# Refining a helical minibinder against a TraB family protein

The target was a TraB family protein from Roseivirga, possibly a single domain of it.

Target sequence: MSSKVIVLGTMHVSEGECNASSLLQIVHEISPNTIYFEASEIKYPQMLKAVDYFNTPEIQVLRKIEKESAIGIKPVDLDDDPFDGRLEAMLELFPRHVPDYEYASLIQRNEAIRLGFGFLNSSDNDKINSDKAAMERIFIDKVQDKFIKKTYSEWLEWNDLRENIWISKIHEHILKMRADKTMLIIGSAHRIRLKEKVSKLKFLDQSIPDWEFNYFG

Starting binder: MLTKKRFKKLQKLLKEQKKEFEEMREKVEKIPPNFEDIPKAFKEYRKYRAARRKLKRIIREIIREELEE

The predicted pose of the binder on its target:
């Protein structure tokens, strides 16, 4: 009997059908014994305390679970990023200078508002995220600026490192705690890369936990 | 007393930083989508994001001071 990791993609805003009440209902339906969360061990307690400052559906649900449930919560992300603000500025480039990127983002946001977490965890959203990544690469190739290109490649490498660390920490924690049914809450843009990474690991070692990306069908 | 003095200083900083943020936001909003000098646009986005981070930091500190009262 293998342990299970149900991946739940989010978009970090409370709007329409993407809200804390809906997310809490999903957590109760899954009934995991552990939730892995995209925050560092240092930052997570700060997010819990600063209720007026951190208001994503994710943290609202996790605050309630911490108070009212036996479900374990394990932050799995790395601490400090290496970008010193460069990342946010680079991310302004795509929607501001690639109109199709902005359009894809608007569609994505509107569908998430209308359809909620089911959409965020769908193949349709995975395709939108994949298309946006392709537009980023095309734009970066055209820019012909070494500093911007370096920032982009460092961002890709940083995400790759984070995703590998998440998998490693989750597998180690599942073995240690003998966790049967778990849940990973992350930004939905990571789903495709995680799916690819887990698939490669499963090919090499069939005994790893079963990662479920299609909980909503 | 120390908390009151720090809170008043933070509110003054908030007013000053909000003005800087608004000026940077207005600047970056004038950059058209087809602007060709992307490295120059990137420098302006860095200034804008830096102003935004400073503003958020001040707001966090004010919230922390209010919770202690």
């Amino acid at each position: 009997m293998s342990s299970k990791v149900i991946v739940l993609g989010t978009m970090h805003v409370s709007e329409g059908e993407c809200n804390a009440s809906s997310l809490l209902q999903i957590v109760h339906e899954i009934s995991p014994n552990t939730i892995y969360f995209e925050a560092s061990e240092i930052k997570y307690p700060q997010m819990l305390k600063a209720v007026d400052y951190f208001n994503t559906p994710e943290i609202q649900v996790l605050r309630k679970i911490e108070k009212e449930s036996a479900i374990g919560i394990k932050p799995v992300d790395l601490d400090d990023d290496p970008f010193d603000g460069r990342l946010e500025a680079m991310l302004e480039l795509f929607p501001r200078h690639v109109p199709d990127y902005e359009y894809a983002s608007l569609i994505q946001r509107n569908e998430a508002i209308r359809l909620g977490f089911g959409f965020l965890n769908s193949s349709d959203n995975d395709k939108i995220n994949s298309d946006k990544a392709a537009m980023e690469r095309i734009f970066i190739d055209k820019v012909q600026d070494k500093f911007i290109k370096k920032t982009y490649s460092e961002w890709l490498e940083w995400n790759d490192l984070r995703e590998n660390i998440w998998i490693s920490k989750i597998h180690e924690h599942i073995l240690k705690m003998r966790a049967d049914k778990t849940m990973l809450i992350i930004g939905s843009a990571h789903r495709i890369r995680l799916k690819e990474k887990v698939s490669k690991l499963k090919f090499l070692d069939q005994s790893i936990p079963d990662w479920e990306f299609n909980y909503f069908g | 007393m120390l908390t009151k003095k720090r809170f008043k200083k933070l509110q003054k900083l908030l007013k000053e930083q909000k003005k800087e943020f608004e000026e940077m936001r207005e600047k970056v909003e004038k950059i058209p989508p087809n602007f060709e000098d992307i490295p120059k646009a990137f420098k302006e986005y860095r200034k804008y994001r830096a102003a935004r981070r400073k503003l958020k930091r001040i707001i966090r500190e004010i919230i922390r001071e209010e919770l202690e009262e």

All structures and binding changes described here are computational predictions, not experimental observations.

The 69-residue binder had two helices and made most of its contacts through the second. There, its Ile38, Phe42 and Tyr45 lay against a target patch including Ala89, Met90, Leu93 and Phe139, and its Arg60 reached target Tyr53. Salt bridges joined binder Glu29 to target Arg96 and binder Arg49 to target Glu92.

Each variant was built on and compared with the reference, the best design up to that point. Below, residues belong to the binder unless marked as the target's.

## 1. N34T+R46F+E66D

The predicted consequence of N34T+R46F+E66D was a loss in binding. On helix 2, Arg46 had touched target Ala89 and Phe147, whereas Phe46 lay against target Gly85, Arg86 and Ala89. Positions 34 and 66 made no lasting contact. Glu29 lost its salt bridge, but no one mutation could be blamed, and the starting design remained the reference.

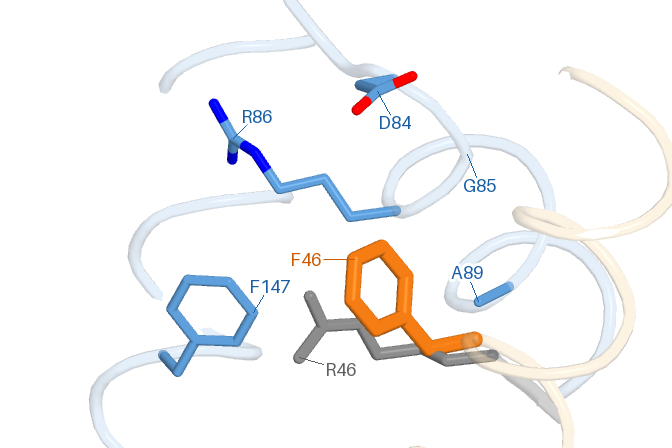
R46F near target Gly85, Arg86, Ala89 and Phe147, with the old side chain gray, the new one orange and target residues blue. Dashes in these pictures mark polar contacts in a single prediction; only those that persist from model to model count as bonds in the text.

## 2. N34T+R46F+R49Y

When N34T+R46F+R49Y was introduced, predicted binding improved. Tyr49 exchanged the arginine's salt bridge to target Glu92 for a hydrogen bond and extended over target Gly85. With Phe46, it probably gave good aromatic cover to a surface left open by glycine and alanine. Only R49Y in place of E66D distinguished this from variant 1, which pointed toward the tyrosine. This variant became the reference.

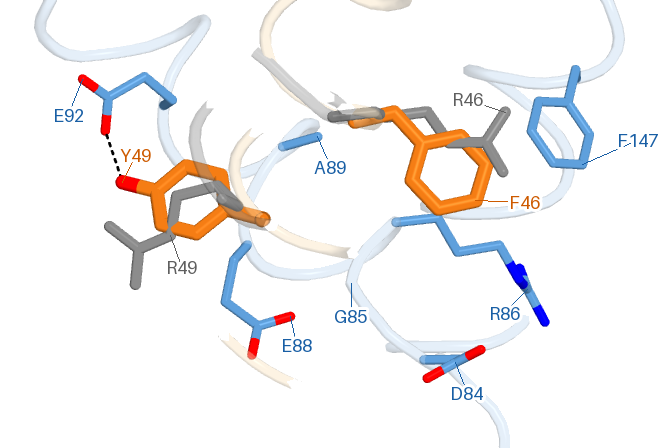
R49Y and R46F beside target Gly85, Arg86, Glu88, Ala89, Glu92 and Phe147.

## 3. P33D+A41K+Y45L

In this binder, P33D+A41K+Y45L was a modelled improvement. Asp33, in the connecting loop, replaced proline's backbone hydrogen bond to target His97 with a salt bridge to target Arg96. Lys41 reached target Leu93, although its charge sat near that same arginine. Leu45 kept much of the tyrosine's packing without its hydrogen bond. The new charge pair plausibly helped, and all three mutations were kept.

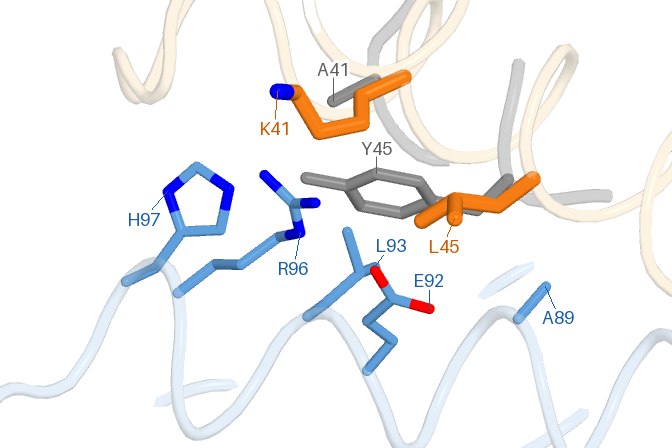
Y45L and A41K near target Ala89, Glu92, Leu93, Arg96 and His97.

## 4. E29W+R57W+E66D

Between the reference and E29W+R57W+E66D, the better predicted binder was the reference, by far. Trp29, on helix 1, rested against target Arg96 but could not replace the salt bridge, and Trp57 abandoned another to target Asp84. Asp66 gained one to target Lys49, apparently too little compensation.

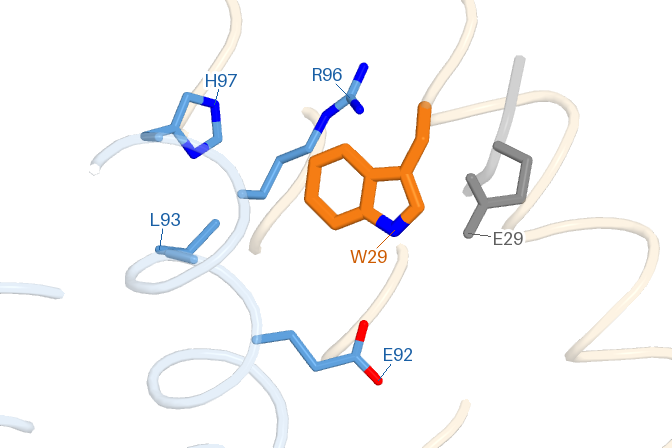
E29W near target Glu92, Leu93, Arg96 and His97.

## 5. A50K+E66D+L67M

Against the reference, A50K+E66D+L67M came out stronger in the prediction. Lys50 reached acidic target Asp84, which alanine had only grazed. Near the C-terminus, Asp66 turned a simple contact with target Lys49 into a salt bridge, while Met67 kept leucine's contacts with target Pro45, Gln46 and Lys49. Better charge matching may explain the gain, and this became the reference.

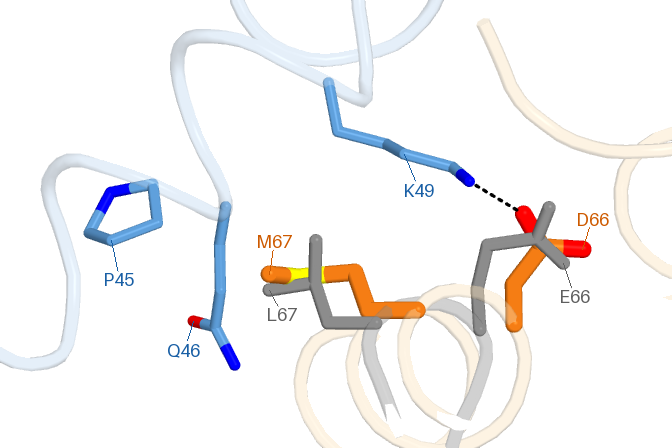
L67M and E66D beside target Pro45, Gln46 and Lys49.

## 6. M1Q+I59W+I63E

Adding M1Q+I59W+I63E was expected to make binding much weaker. Gln1 lost methionine's contact with target Val51 and its backbone hydrogen bond to target Lys49. Trp59 still met target Tyr53, but Glu63 largely withdrew from target Gln46 and Ala50, and Arg60 lost its hydrogen bonds to target Gln46. A charge probably suited isoleucine's packing site poorly. The variant was dropped.

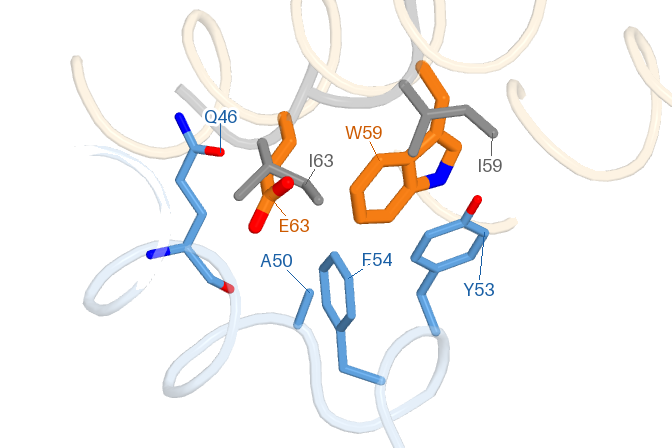
I63E and I59W near target Gln46, Ala50, Tyr53 and Phe54.

## 7. L2M+R25L+R64N

For L2M+R25L+R64N, the computed result was a loss in binding. Met2 left target Ala50, and Leu25, on helix 1, gave up a salt bridge to target Glu92. Asn64 gained a hydrogen bond to target Gln46, but Met1's backbone bond and Asp33's salt bridge disappeared. The damage may have been cumulative, and the reference stood.

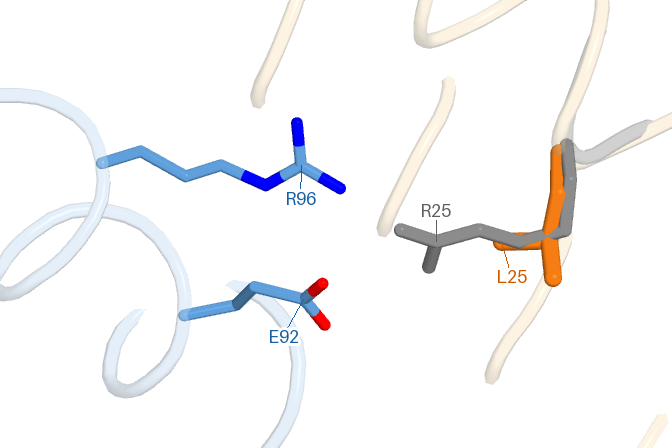
R25L near target Glu92 and Arg96.

## 8. E29Q+I59F+R64H

With E29Q+I59F+R64H introduced, predicted binding weakened. Phe59 and His64 made much the same contacts as their predecessors, while Arg60's contacts shifted. Gln29, similar in size to glutamate but neutral, lost the salt bridge to target Arg96. Together with variant 4, this suggested that the charge mattered there. Nothing was carried forward.

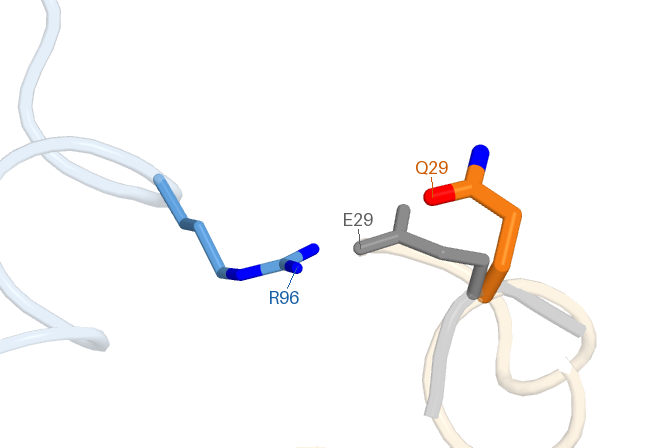
E29Q beside target Arg96.

## 9. Y49F+K50E+R53Q

Y49F+K50E+R53Q was a neutral change in the model, leaving the reference in place. Phe49 kept the ring's packing without the hydrogen bond to target Glu92, suggesting that the hydroxyl was dispensable. Glu50 eased away from target Asp84, and Gln53 lost salt bridges to target Asp81 and Glu88. The contacts did not explain why this cost so little.

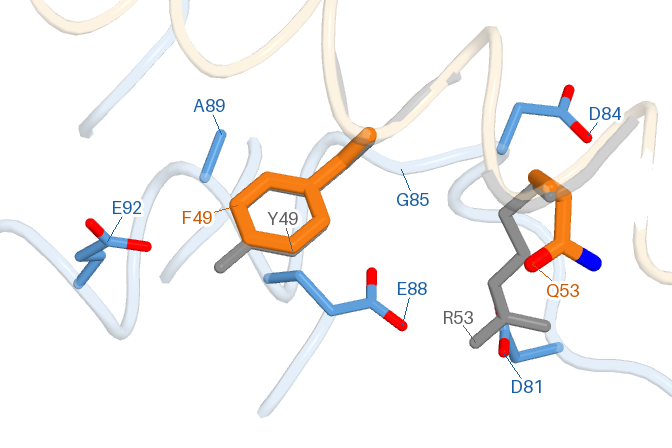
Y49F and R53Q near target Asp81, Asp84, Gly85, Glu88, Ala89 and Glu92.

## 10. P39D+L45Q+R64Q

Of the reference and P39D+L45Q+R64Q, neither was the better predicted binder, so the reference stayed. Gln45 preserved leucine's packing and added hydrogen bonds to target Arg96 and the backbone of target Ala89. Gln64 bonded to target Gln46. Replacing Pro39 with aspartate put a like charge beside target Asp145, perhaps cancelling those gains.

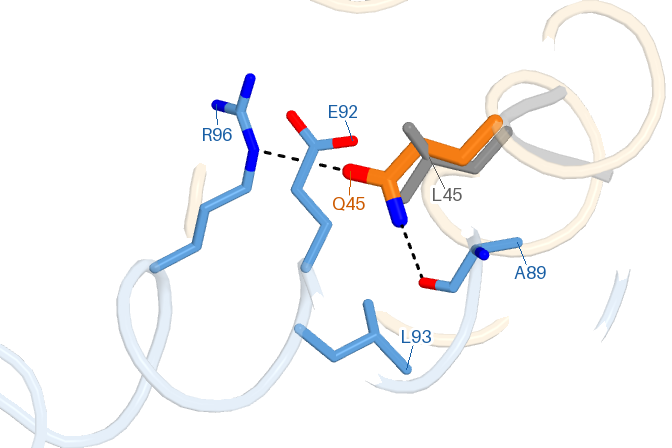
L45Q among target Ala89, Glu92, Leu93 and Arg96.

## 11. M1G+D33N+K41A

Set against the reference, M1G+D33N+K41A was computed to be equivalent and was not adopted. Gly1 lost the contact with target Val51 but kept the backbone bond to target Lys49. Asn33 hydrogen-bonded to target Arg96 in place of the salt bridge. Ala41 surrendered packing against target Leu93 but removed a like charge near target Arg96, possibly an even trade.

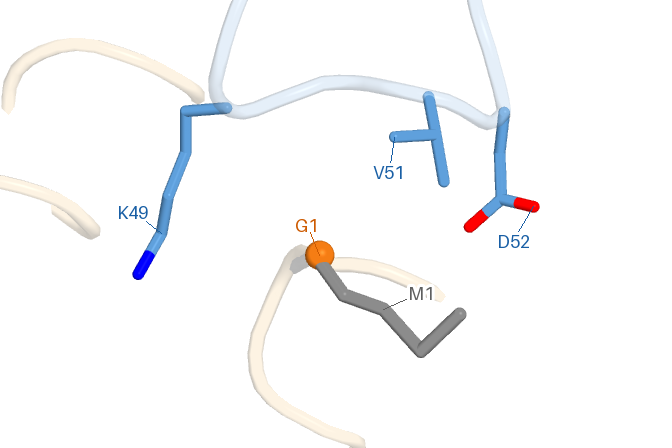
M1G near target Lys49, Val51 and Asp52.

## 12. R25F+R53H+R57H

Adding R25F+R53H+R57H made no real difference to predicted binding, and the reference held. All three arginines lost their salt bridges, although His53 still touched target Asp84 and hydrogen-bonded to target Glu88. These ion pairs may have contributed little, as is common where water competes for them.

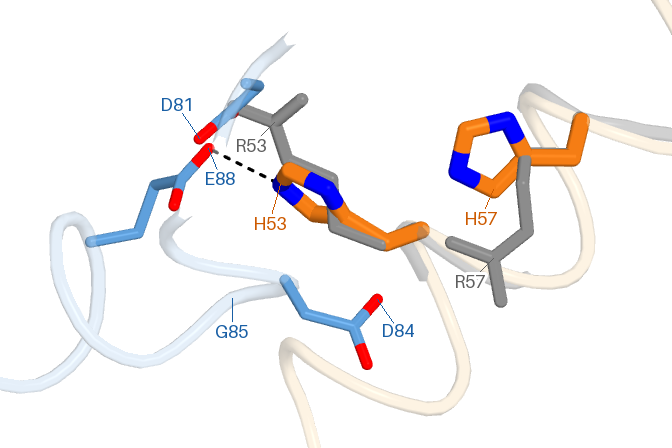
R53H and R57H near target Asp81, Asp84, Gly85 and Glu88.

## 13. M1A+F7L+R57I

The modelled effect of M1A+F7L+R57I was negligible, so the reference was retained. Ala1 kept the backbone bond to target Lys49, and Leu7 touched target Asp52 as phenylalanine had. Ile57 lost the salt bridge to target Asp84, but Lys50 formed one, perhaps standing in for it.

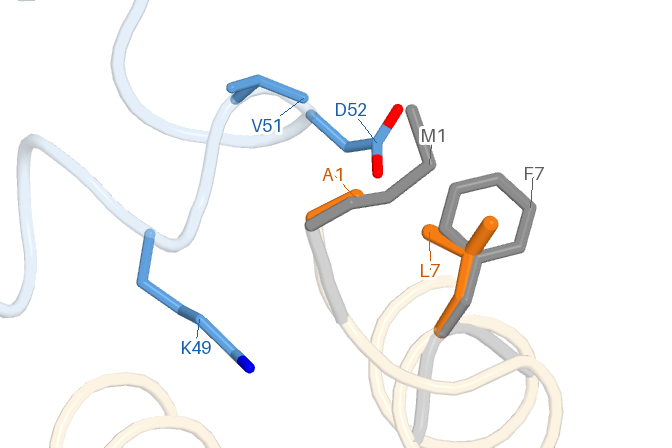
M1A and F7L near target Lys49, Val51 and Asp52.

## 14. D33G+R53I+R64M

Once D33G+R53I+R64M was introduced, predicted binding weakened, and the variant was discarded. Ile53 lost its salt bridges, a loss tolerated earlier, and Met64 settled against target Gln46. Gly33, unlike asparagine, offered target Arg96 no partner and may have loosened the loop. Met1's backbone bond also went, leaving the cause uncertain.

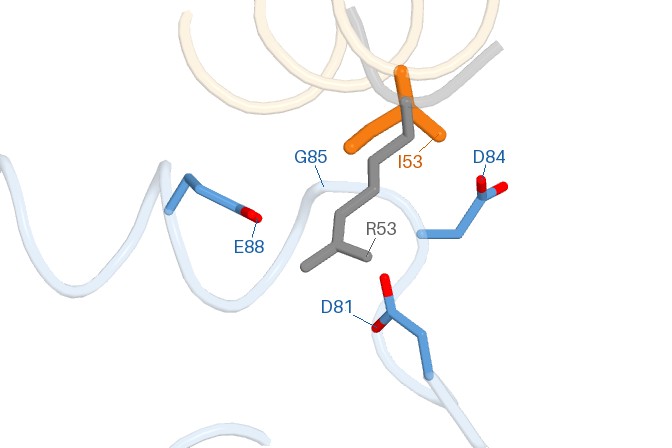
R53I near target Asp81, Asp84, Gly85 and Glu88.

## 15. R25M+F46W+R53K

R25M+F46W+R53K was predicted to be neutral and was not kept. Trp46 retained phenylalanine's contacts, reached target Phe147 and hydrogen-bonded to the backbone of target Asp84, so the site evidently had room for a larger ring. Lys53 preserved arginine's salt bridges, while Met25 lost the one to target Glu92.

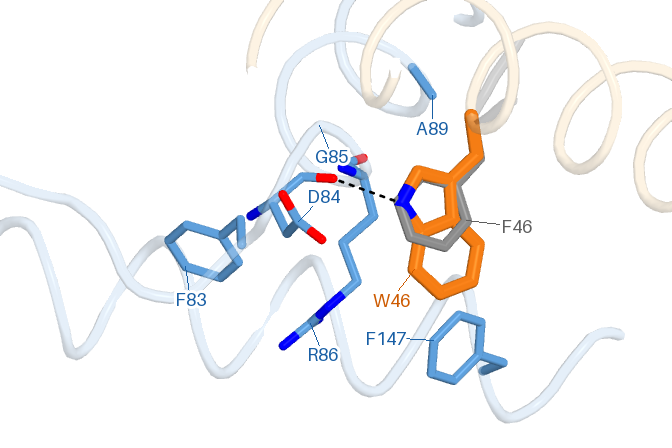
F46W near target Phe83, Asp84, Gly85, Arg86, Ala89 and Phe147.

## What the target wants from a binder

The best design was variant 5, which combined the mutations of variants 2, 3 and 5. It had a confidently modelled interface and far better predicted binding than the start.

Final binder: MLTKKRFKKLQKLLKEQKKEFEEMREKVEKIPDTFEDIPKKFKELFKYYKARRKLKRIIREIIREDMEE

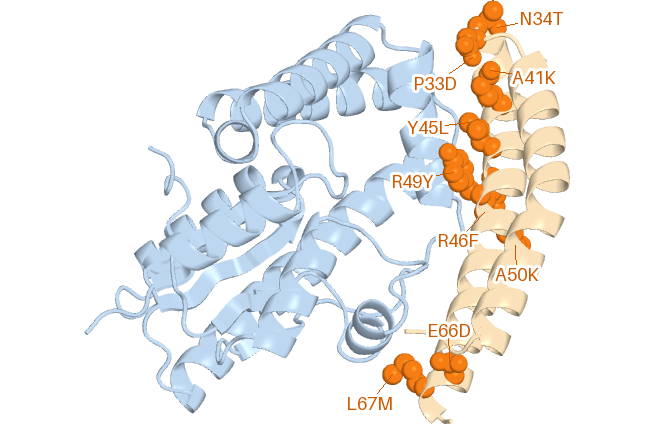
The final complex, with the target pale blue, the binder pale orange and side chains differing from the start as orange spheres.

The predictions favored a largely hydrophobic face on helix 2. Ile38 and Phe42, never mutated, covered the patch around target Leu93, while aromatic rings at 46 and 49 lay over target Gly85. Leucine or glutamine fitted at 45. Target Arg96 was best met by an acid at 29 and an acid or amide at 33.

At the other end, the favored arrangement had nonpolar Ile63 and Met67 against target Gln46, Arg60 hydrogen-bonded to it, and Asp66 paired with target Lys49. The binder's N-terminal backbone bond to that lysine seemed more important than the side chain at position 1. Arginines 25, 53 and 57 were replaceable in several combinations.

The changes to avoid, each inferred from grouped mutations, were removing the charge at 29, putting glycine at 33, placing an acid at 63 and disturbing the N-terminal contact.